Scientist: A phenylalanine stands out on a helix of our target, Protein E6, offering a broad nonpolar surface to a 64-residue minibinder.

The target sequence is: MFWGALLSMERPTSVRDLCMSLKLSLLDLSLACKFCGNNITNIEKLLFDKAGFQLIWRENNAFGCCQYCARVCSVVEQCFGSHRHLTSEELVNVTKTLQQLSLRCLGCLSILSEADKELCAELNDFSVVRGKTRGLCSLCRLPP

The starting binder is: MEDFEDAHNYLAIFFRIYKEQFKKNKKKYLKKLSKKFSPKEFKRVKKILRIFFNEYGDDDDDFD

A model of the two together, with the target as the first chain:
Amino acid sequence: MFWGALLSMERPTSVRDLCMSLKLSLLDLSLACKFCGNNITNIEKLLFDKAGFQLIWRENNAFGCCQYCARVCSVVEQCFGSHRHLTSEELVNVTKTLQQLSLRCLGCLSILSEADKELCAELNDFSVVRGKTRGLCSLCRLPP
Amino acid sequence: MEDFEDAHNYLAIFFRIYKEQFKKNKKKYLKKLSKKFSPKEFKRVKKILRIFFNEYGDDDDDFD
């Protein structure tokens, strides 16, 4: 039963599923960023789900991550973990299965689109951060 | 090839792994981070890191 499976779900991990569970619209949901405490804007709620992030649960409270703190997390990871360019040999392997790979943006951690992955491969500018392959999304390629 | 990422709790997992390394080299890592942000942004970043470490370990006031 589809409805029975929904009722037995664990805590929601997306903003969309949280809204469904609470019977709230996205506009009525109040969601705080776990890292800075600021309210997450309605646009940021959509971007959170589009980025493929999961809600953080502490006791009975759900928290998200705002766009600024997601960028901070990426920079911290690069500073504390290893960071290098993808080798030419690794690029060959990555491009063989590129369409099946789910890769995140180096700058904002959002899941890369197919076009983003293709451009990274063409430019040969994938990075490896903490053992994970990263590339720039179209927004993070824009000059500051 | 295991390149996809489950992103929730991302920074918390990262800091749990590197907690002792960061504590022993705090000024080094803060200096590296300060080069990635403007001075005004870095003040905010330091507050974020303090909250983060408080949840997952030591309550250290050296940041401020």
């Amino acid at each position: 039963m589809f409805w029975g499976a929904l009722l037995s779900m664990e805590r929601p991990t997306s903003v969309r599923d949280l809204c469904m569970s609470l019977k709230l619209s996205l506009l009525d949901l109040s969601l705080a960023c776990k890292f800075c405490g600021n309210n997450i804007t309605n646009i940021e709620k959509l971007l959170f789900d589009k980025a493929g992030f999961q809600l953080i649960w502490r006791e009975n409270n759900a928290f998200g991550c705002c766009q600024y703190c997601a960028r901070v997390c990426s920079v911290v990871e690069q500073c504390f973990g290893s960071h290098r360019h993808l080798t030419s040999e690794e690029l060959v392997n990555v491009t063989k299965t590129l369409q099946q790979l789910s890769l995140r943006c180096l700058g904002c951690l959002s899941i890369l689109s197919e076009a983003d992955k293709e451009l990274c491969a063409e430019l040969n500018d994938f990075s490896v951060v903490r053992g994970k392959t990263r590339g720039l999304c179209s927004l993070c390629r824009l000059p500051p | 090839m295991e390149d996809f990422e489950d992103a929730h709790n991302y920074l918390a997992i990262f800091f749990r792994i590197y907690k002792e390394q960061f504590k022993k080299n705090k000024k080094k890592y803060l200096k590296k981070l300060s080069k990635k942000f403007s001075p005004k942004e870095f003040k905010r970043v330091k507050k974020i890191l303090r909250i983060f470490f408080n949840e997952y370990g030591d309550d250290d006031d050296d940041f401020d």

Colleague: That is target F80, which shares its helix with V72, V75 and V76. The binder's three helices cover this stretch and the nearby target F35. All structures and effects here are computed from models of the interface, not measured.

Scientist: What does F37Y do, in the binder loop after helix 2?

Colleague: It is predicted to improve binding, and this mutant becomes the parent. Tyrosine rests against target V75 as phenylalanine does, and its hydroxyl has no evident partner. Elsewhere, binder L11 gains target F48 and I56, so the benefit may be indirect.

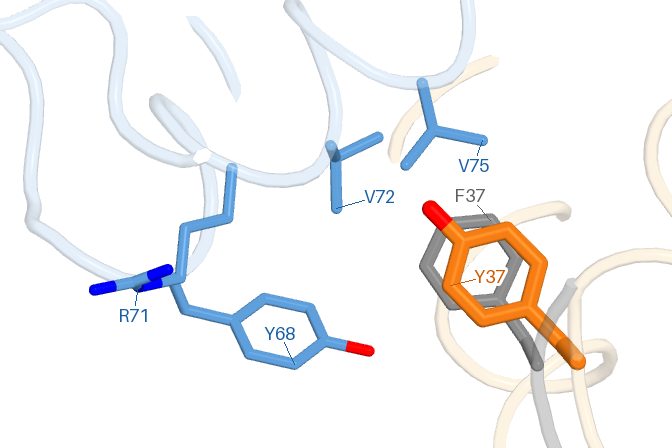
F37Y beside target Y68, R71, V72 and V75, with the old side chain gray, the new one orange and target residues blue. Here and below, any dashes link polar atoms that lie close in one sampled model; the text follows the consensus of the predictions, so the two can differ.

Scientist: And Y29L+I48Y, in helices 2 and 3?

Colleague: The predicted effect is strongly negative, so the parent stays. In the parent, Y29 lies against target F80, and I48 fits among target F35, Y68 and C69. The mutant cannot be placed reliably. A tyrosine may crowd the isoleucine's niche, or leucine may cover F80 poorly, but the two are not separated.

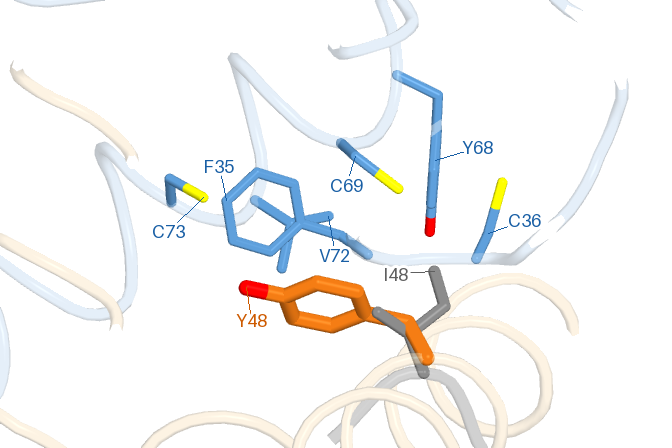
I48Y with target F35, C36, Y68, C69, V72 and C73.

Scientist: How about Y37M+R44W?

Colleague: It scores far below the parent, with no dependable binding arrangement. The ring against target V75 becomes a flexible chain, while the helix 3 arginine along target Y68 becomes a bulky indole. Either could be responsible.

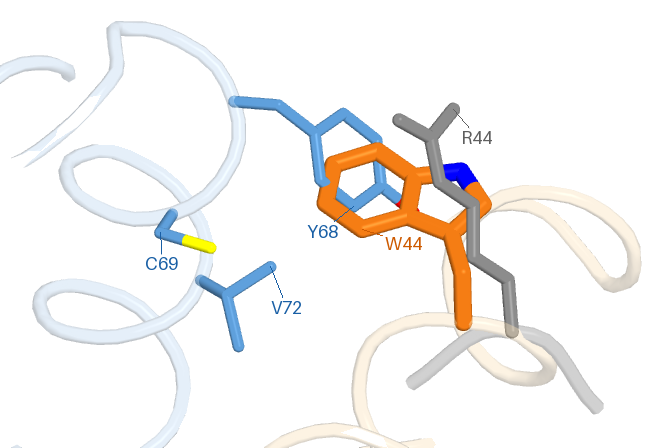
R44W, laid onto the parent's pose, with target Y68, C69 and V72.

Scientist: What about Y37D alone?

Colleague: It is predicted to impair binding severely, and its placement is also uncertain. Aspartate puts a short, charged group where a ring covers the nonpolar target V75. Since both aromatics work here, I infer that the position favors a broad hydrophobic face.

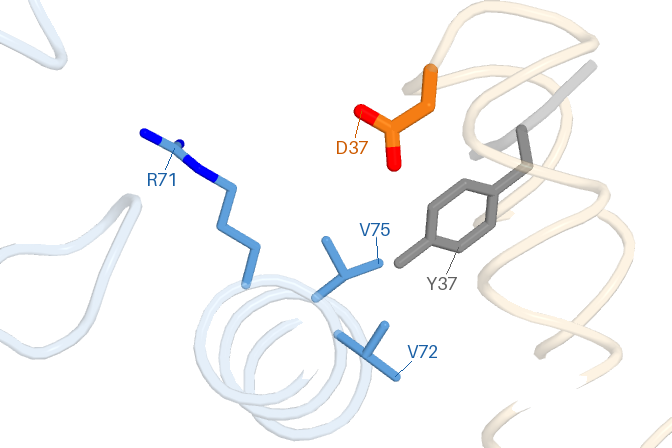
Y37D near target R71, V72 and V75.

Scientist: What happens with Y18F+I51N, in helices 1 and 3?

Colleague: This mutant outperforms the parent in silico and replaces it. Y18 touches target E77 and F80 and hydrogen bonds to R130, whereas F18 sits against V76 and F80, a nonpolar setting that suits a plain ring. Position 51 only grazes target F35 and C36 either way. Binder D6 also gains contacts with target R104 and K132. Neither mutation can take sole credit.

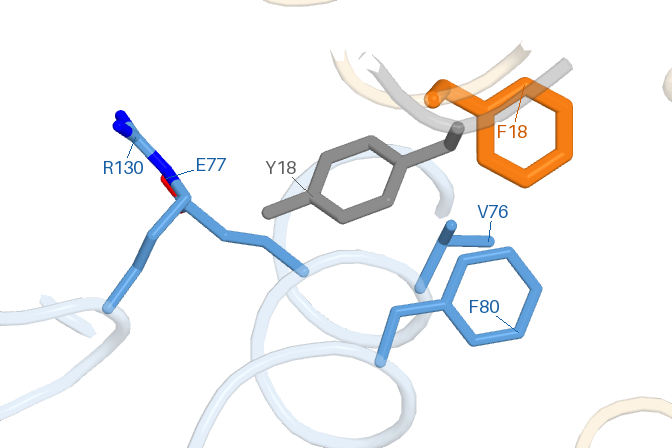
Y18F among target V76, E77, F80 and R130.

Scientist: What does F4Y+H8G do in the N-terminal loop?

Colleague: It scores level with the parent, which stays. Neither ring at position 4 holds on to the target. Glycine loses the backbone hydrogen bond that H8 makes with target Q54, apparently at little cost.

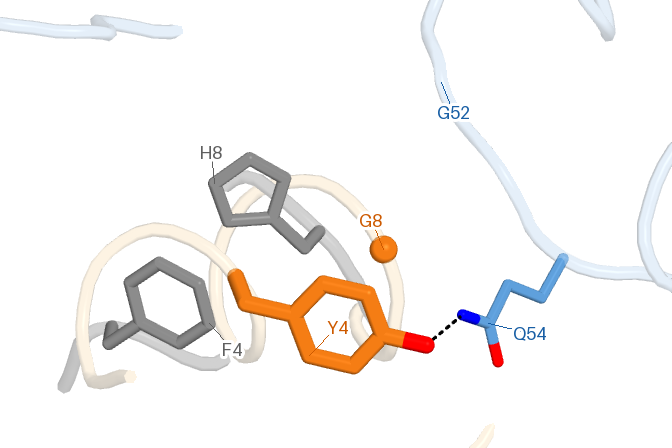
H8G and F4Y, with target G52 and Q54.

Scientist: And D3Y+N9S, in the same loop?

Colleague: The predicted effect is negative. S9 gains a hydrogen bond to the backbone of target Q54, which N9 only brushes. But Y3 loses the aspartate's salt bridge to target K132, and binder D6 loses its bridges to R130 and R134. A new hydrogen bond does not guarantee a gain, though the contacts leave the cause open.

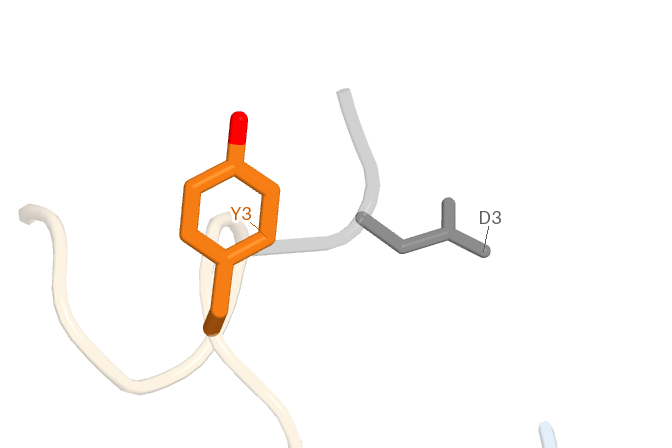
D3Y, with the old binder laid onto the new pose and no target residue close enough to draw.

Scientist: What about F22R, in helix 1?

Colleague: It underperforms the parent in silico. F22 leans on target F80, while arginine finds no lasting partner. The binder shifts, and its N-terminal loop loses contacts with target K132 and R104. A charged side chain probably cannot replace that ring-to-ring packing.

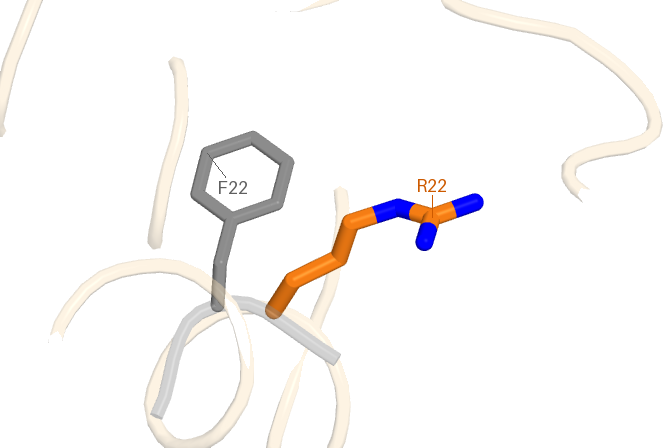
F22R, with the old binder laid onto the new pose and no target residue near enough to show.

Scientist: How does D3Q+D6Q fare?

Colleague: Predicted binding is essentially unchanged, so the parent is kept. The glutamines give up the salt bridges from D3 to target K132 and from D6 to R130 and R134, and Q6 only skims S102. Removing D6 also relieves a like-charge approach to target E77, which may compensate. Those bridges look dispensable, so their loss alone is a weak explanation for D3Y+N9S.

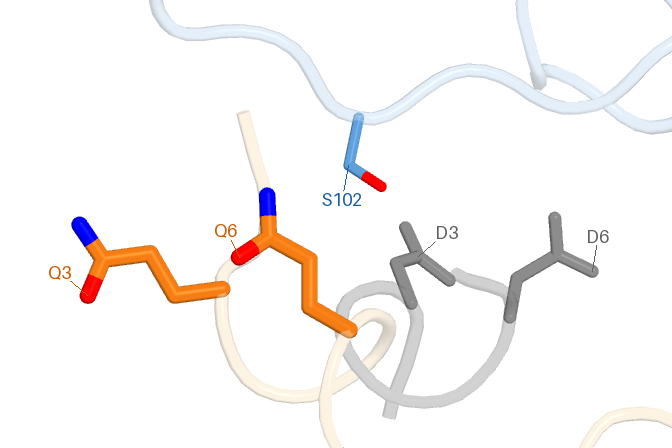
D6Q and D3Q, with the old binder laid onto the new pose and target S102 drawn.

Scientist: What about F18M+E55G?

Colleague: It ties with the parent in silico and is not adopted. Methionine covers target V76 and F80 as phenylalanine does, suggesting that nonpolar bulk can suffice here. Glycine, in the loop after helix 3, drops the salt bridges to target K34 and R58 with no clear net penalty.

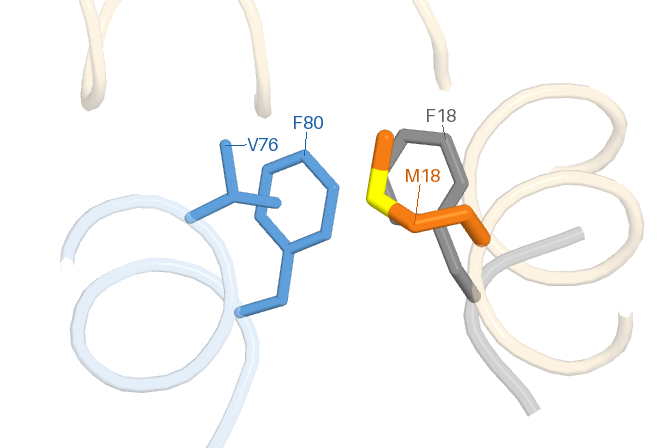
F18M against target V76 and F80.

Scientist: And A7G+F18Y?

Colleague: The predicted effect is neutral, and the parent stands. G7 loses the backbone hydrogen bond to target R104. Y18 keeps F80 and exchanges V76 for E77 and R130. That cautions against attributing the earlier gain simply to removing the hydroxyl.

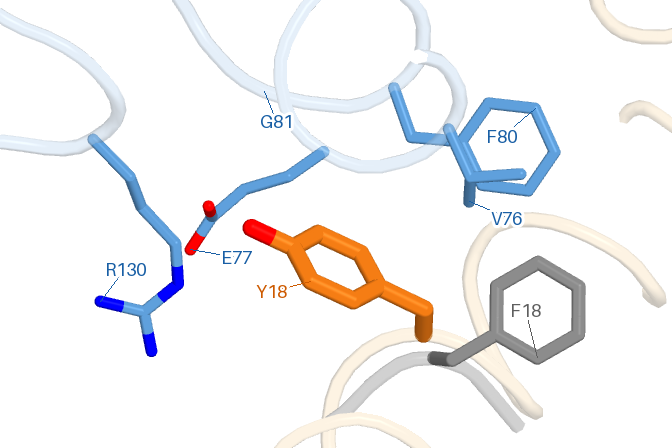
F18Y with target V76, E77, F80, G81 and R130.

Scientist: What comes of E5D+Y29F?

Colleague: It scores above the parent and is carried forward. Position 5 has no stable target contact before or after. F29 gives up the tyrosine's contact with target C79 and its hydrogen bond to the F80 backbone, but stays against F80. Binder K32 and L33 now reach F80 too. Helix 2 may settle more snugly there, although Y29F is not isolated.

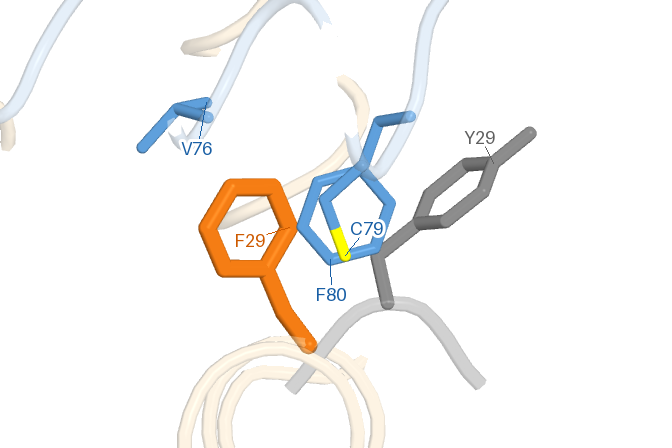
Y29F beside target V76, C79 and F80.

Scientist: How about Y10F+I48L?

Colleague: This pair is predicted to impair binding and is dropped. Y10, in helix 1, nestles among target F53, E77, R104 and L109 and hydrogen bonds to E77. Without the hydroxyl, F10 makes only glancing contacts. L48 retains target Y68 and C69 but loses F35 and C36, perhaps because it branches differently. Either loss could explain the result.

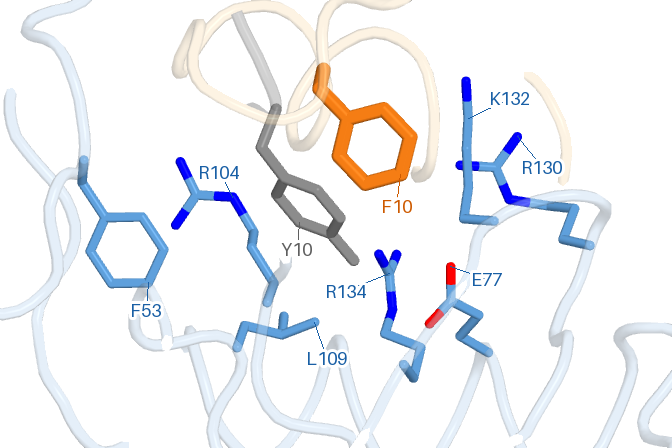
Y10F with target F53, E77, R104, L109, R130, K132 and R134.

Scientist: What does F4Y+H8G do on the current parent?

Colleague: It again scores about the same, and the parent stays. This time Y4 lies against target K132 and makes a backbone hydrogen bond to it, while G8 makes one to R104. Contacts in this loop seem to rearrange without much consequence.

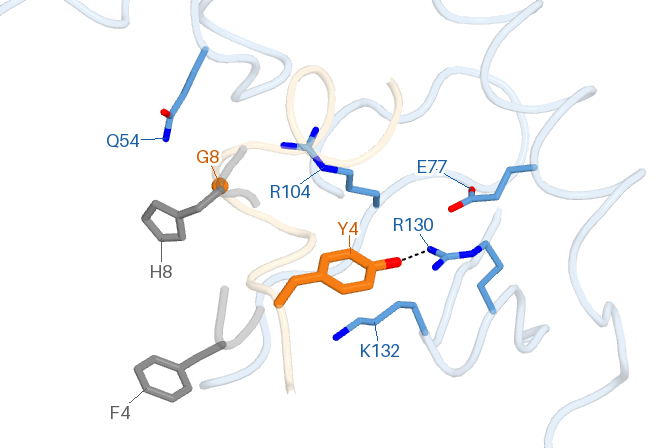
H8G and F4Y with target Q54, E77, R104, R130 and K132.

Scientist: And F4Y by itself?

Colleague: No appreciable change in binding is predicted, so it is not kept. Neither ring engages the target consistently, leaving the hydroxyl little to do.

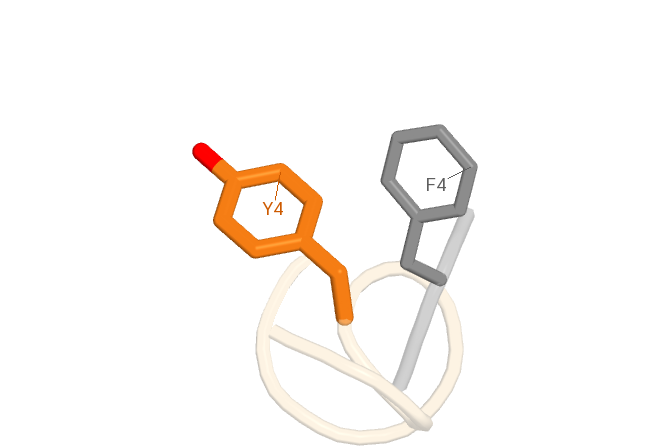
F4Y, with no target residue close enough to draw.

Scientist: What about F52M+D59K?

Colleague: It performs on a par with the parent in silico, and the parent remains. In helix 3, methionine keeps the contact with target F35 but loses K34, so a flexible nonpolar chain appears adequate. Position 59, in the tail, has no persistent target contact with either charge.

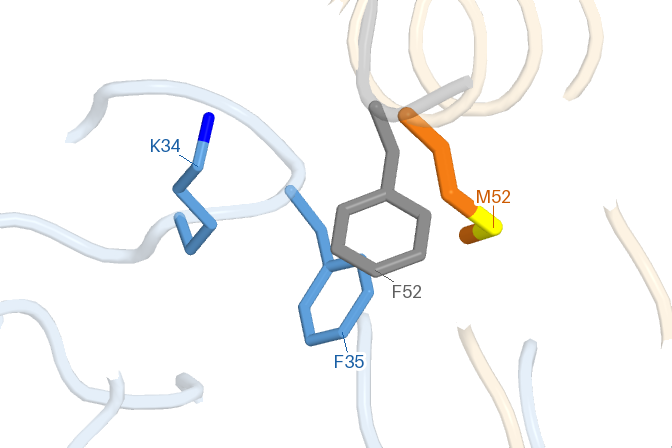
F52M beside target K34 and F35.

Scientist: Which design is best overall?

Colleague: The one carrying E5D+Y18F+F37Y+Y29F+I51N. It scores far above the start, with a confidently predicted interface.

Its sequence is: MEDFDDAHNYLAIFFRIFKEQFKKNKKKFLKKLSKKYSPKEFKRVKKILRNFFNEYGDDDDDFD

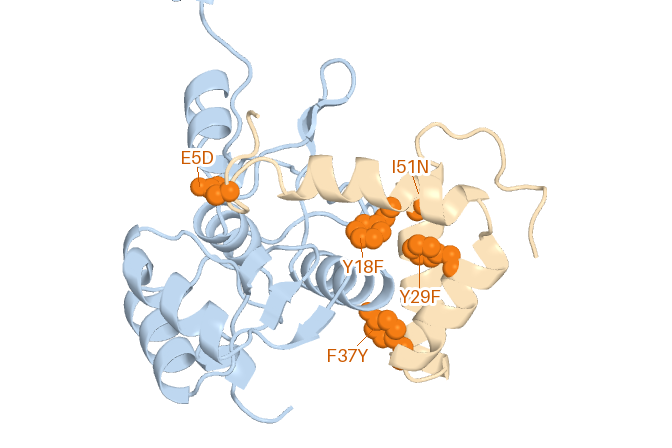
The whole final complex, with the target pale blue, the binder pale orange and side chains that differ from the start as orange spheres.

Scientist: So what does this target want from a binder?

Colleague: The predictions favor hydrophobic cover over two patches. Around target V75, V76 and F80, that means binder L33, aromatics at 22, 29 and 37, and a ring or methionine at 18. Around target F35, it means binder L11, F14, I48, and phenylalanine or methionine at 52. They also favor keeping binder Y10, whose hydroxyl reaches target E77, together with I48, though neither is changed alone.

The clearest things to avoid are arginine at 22 and aspartate at 37, both charges replacing rings. Large aromatics at 44 or 48 are suspect, but only on paired evidence. Salt bridges from the binder's loops appear to matter less than a close nonpolar fit.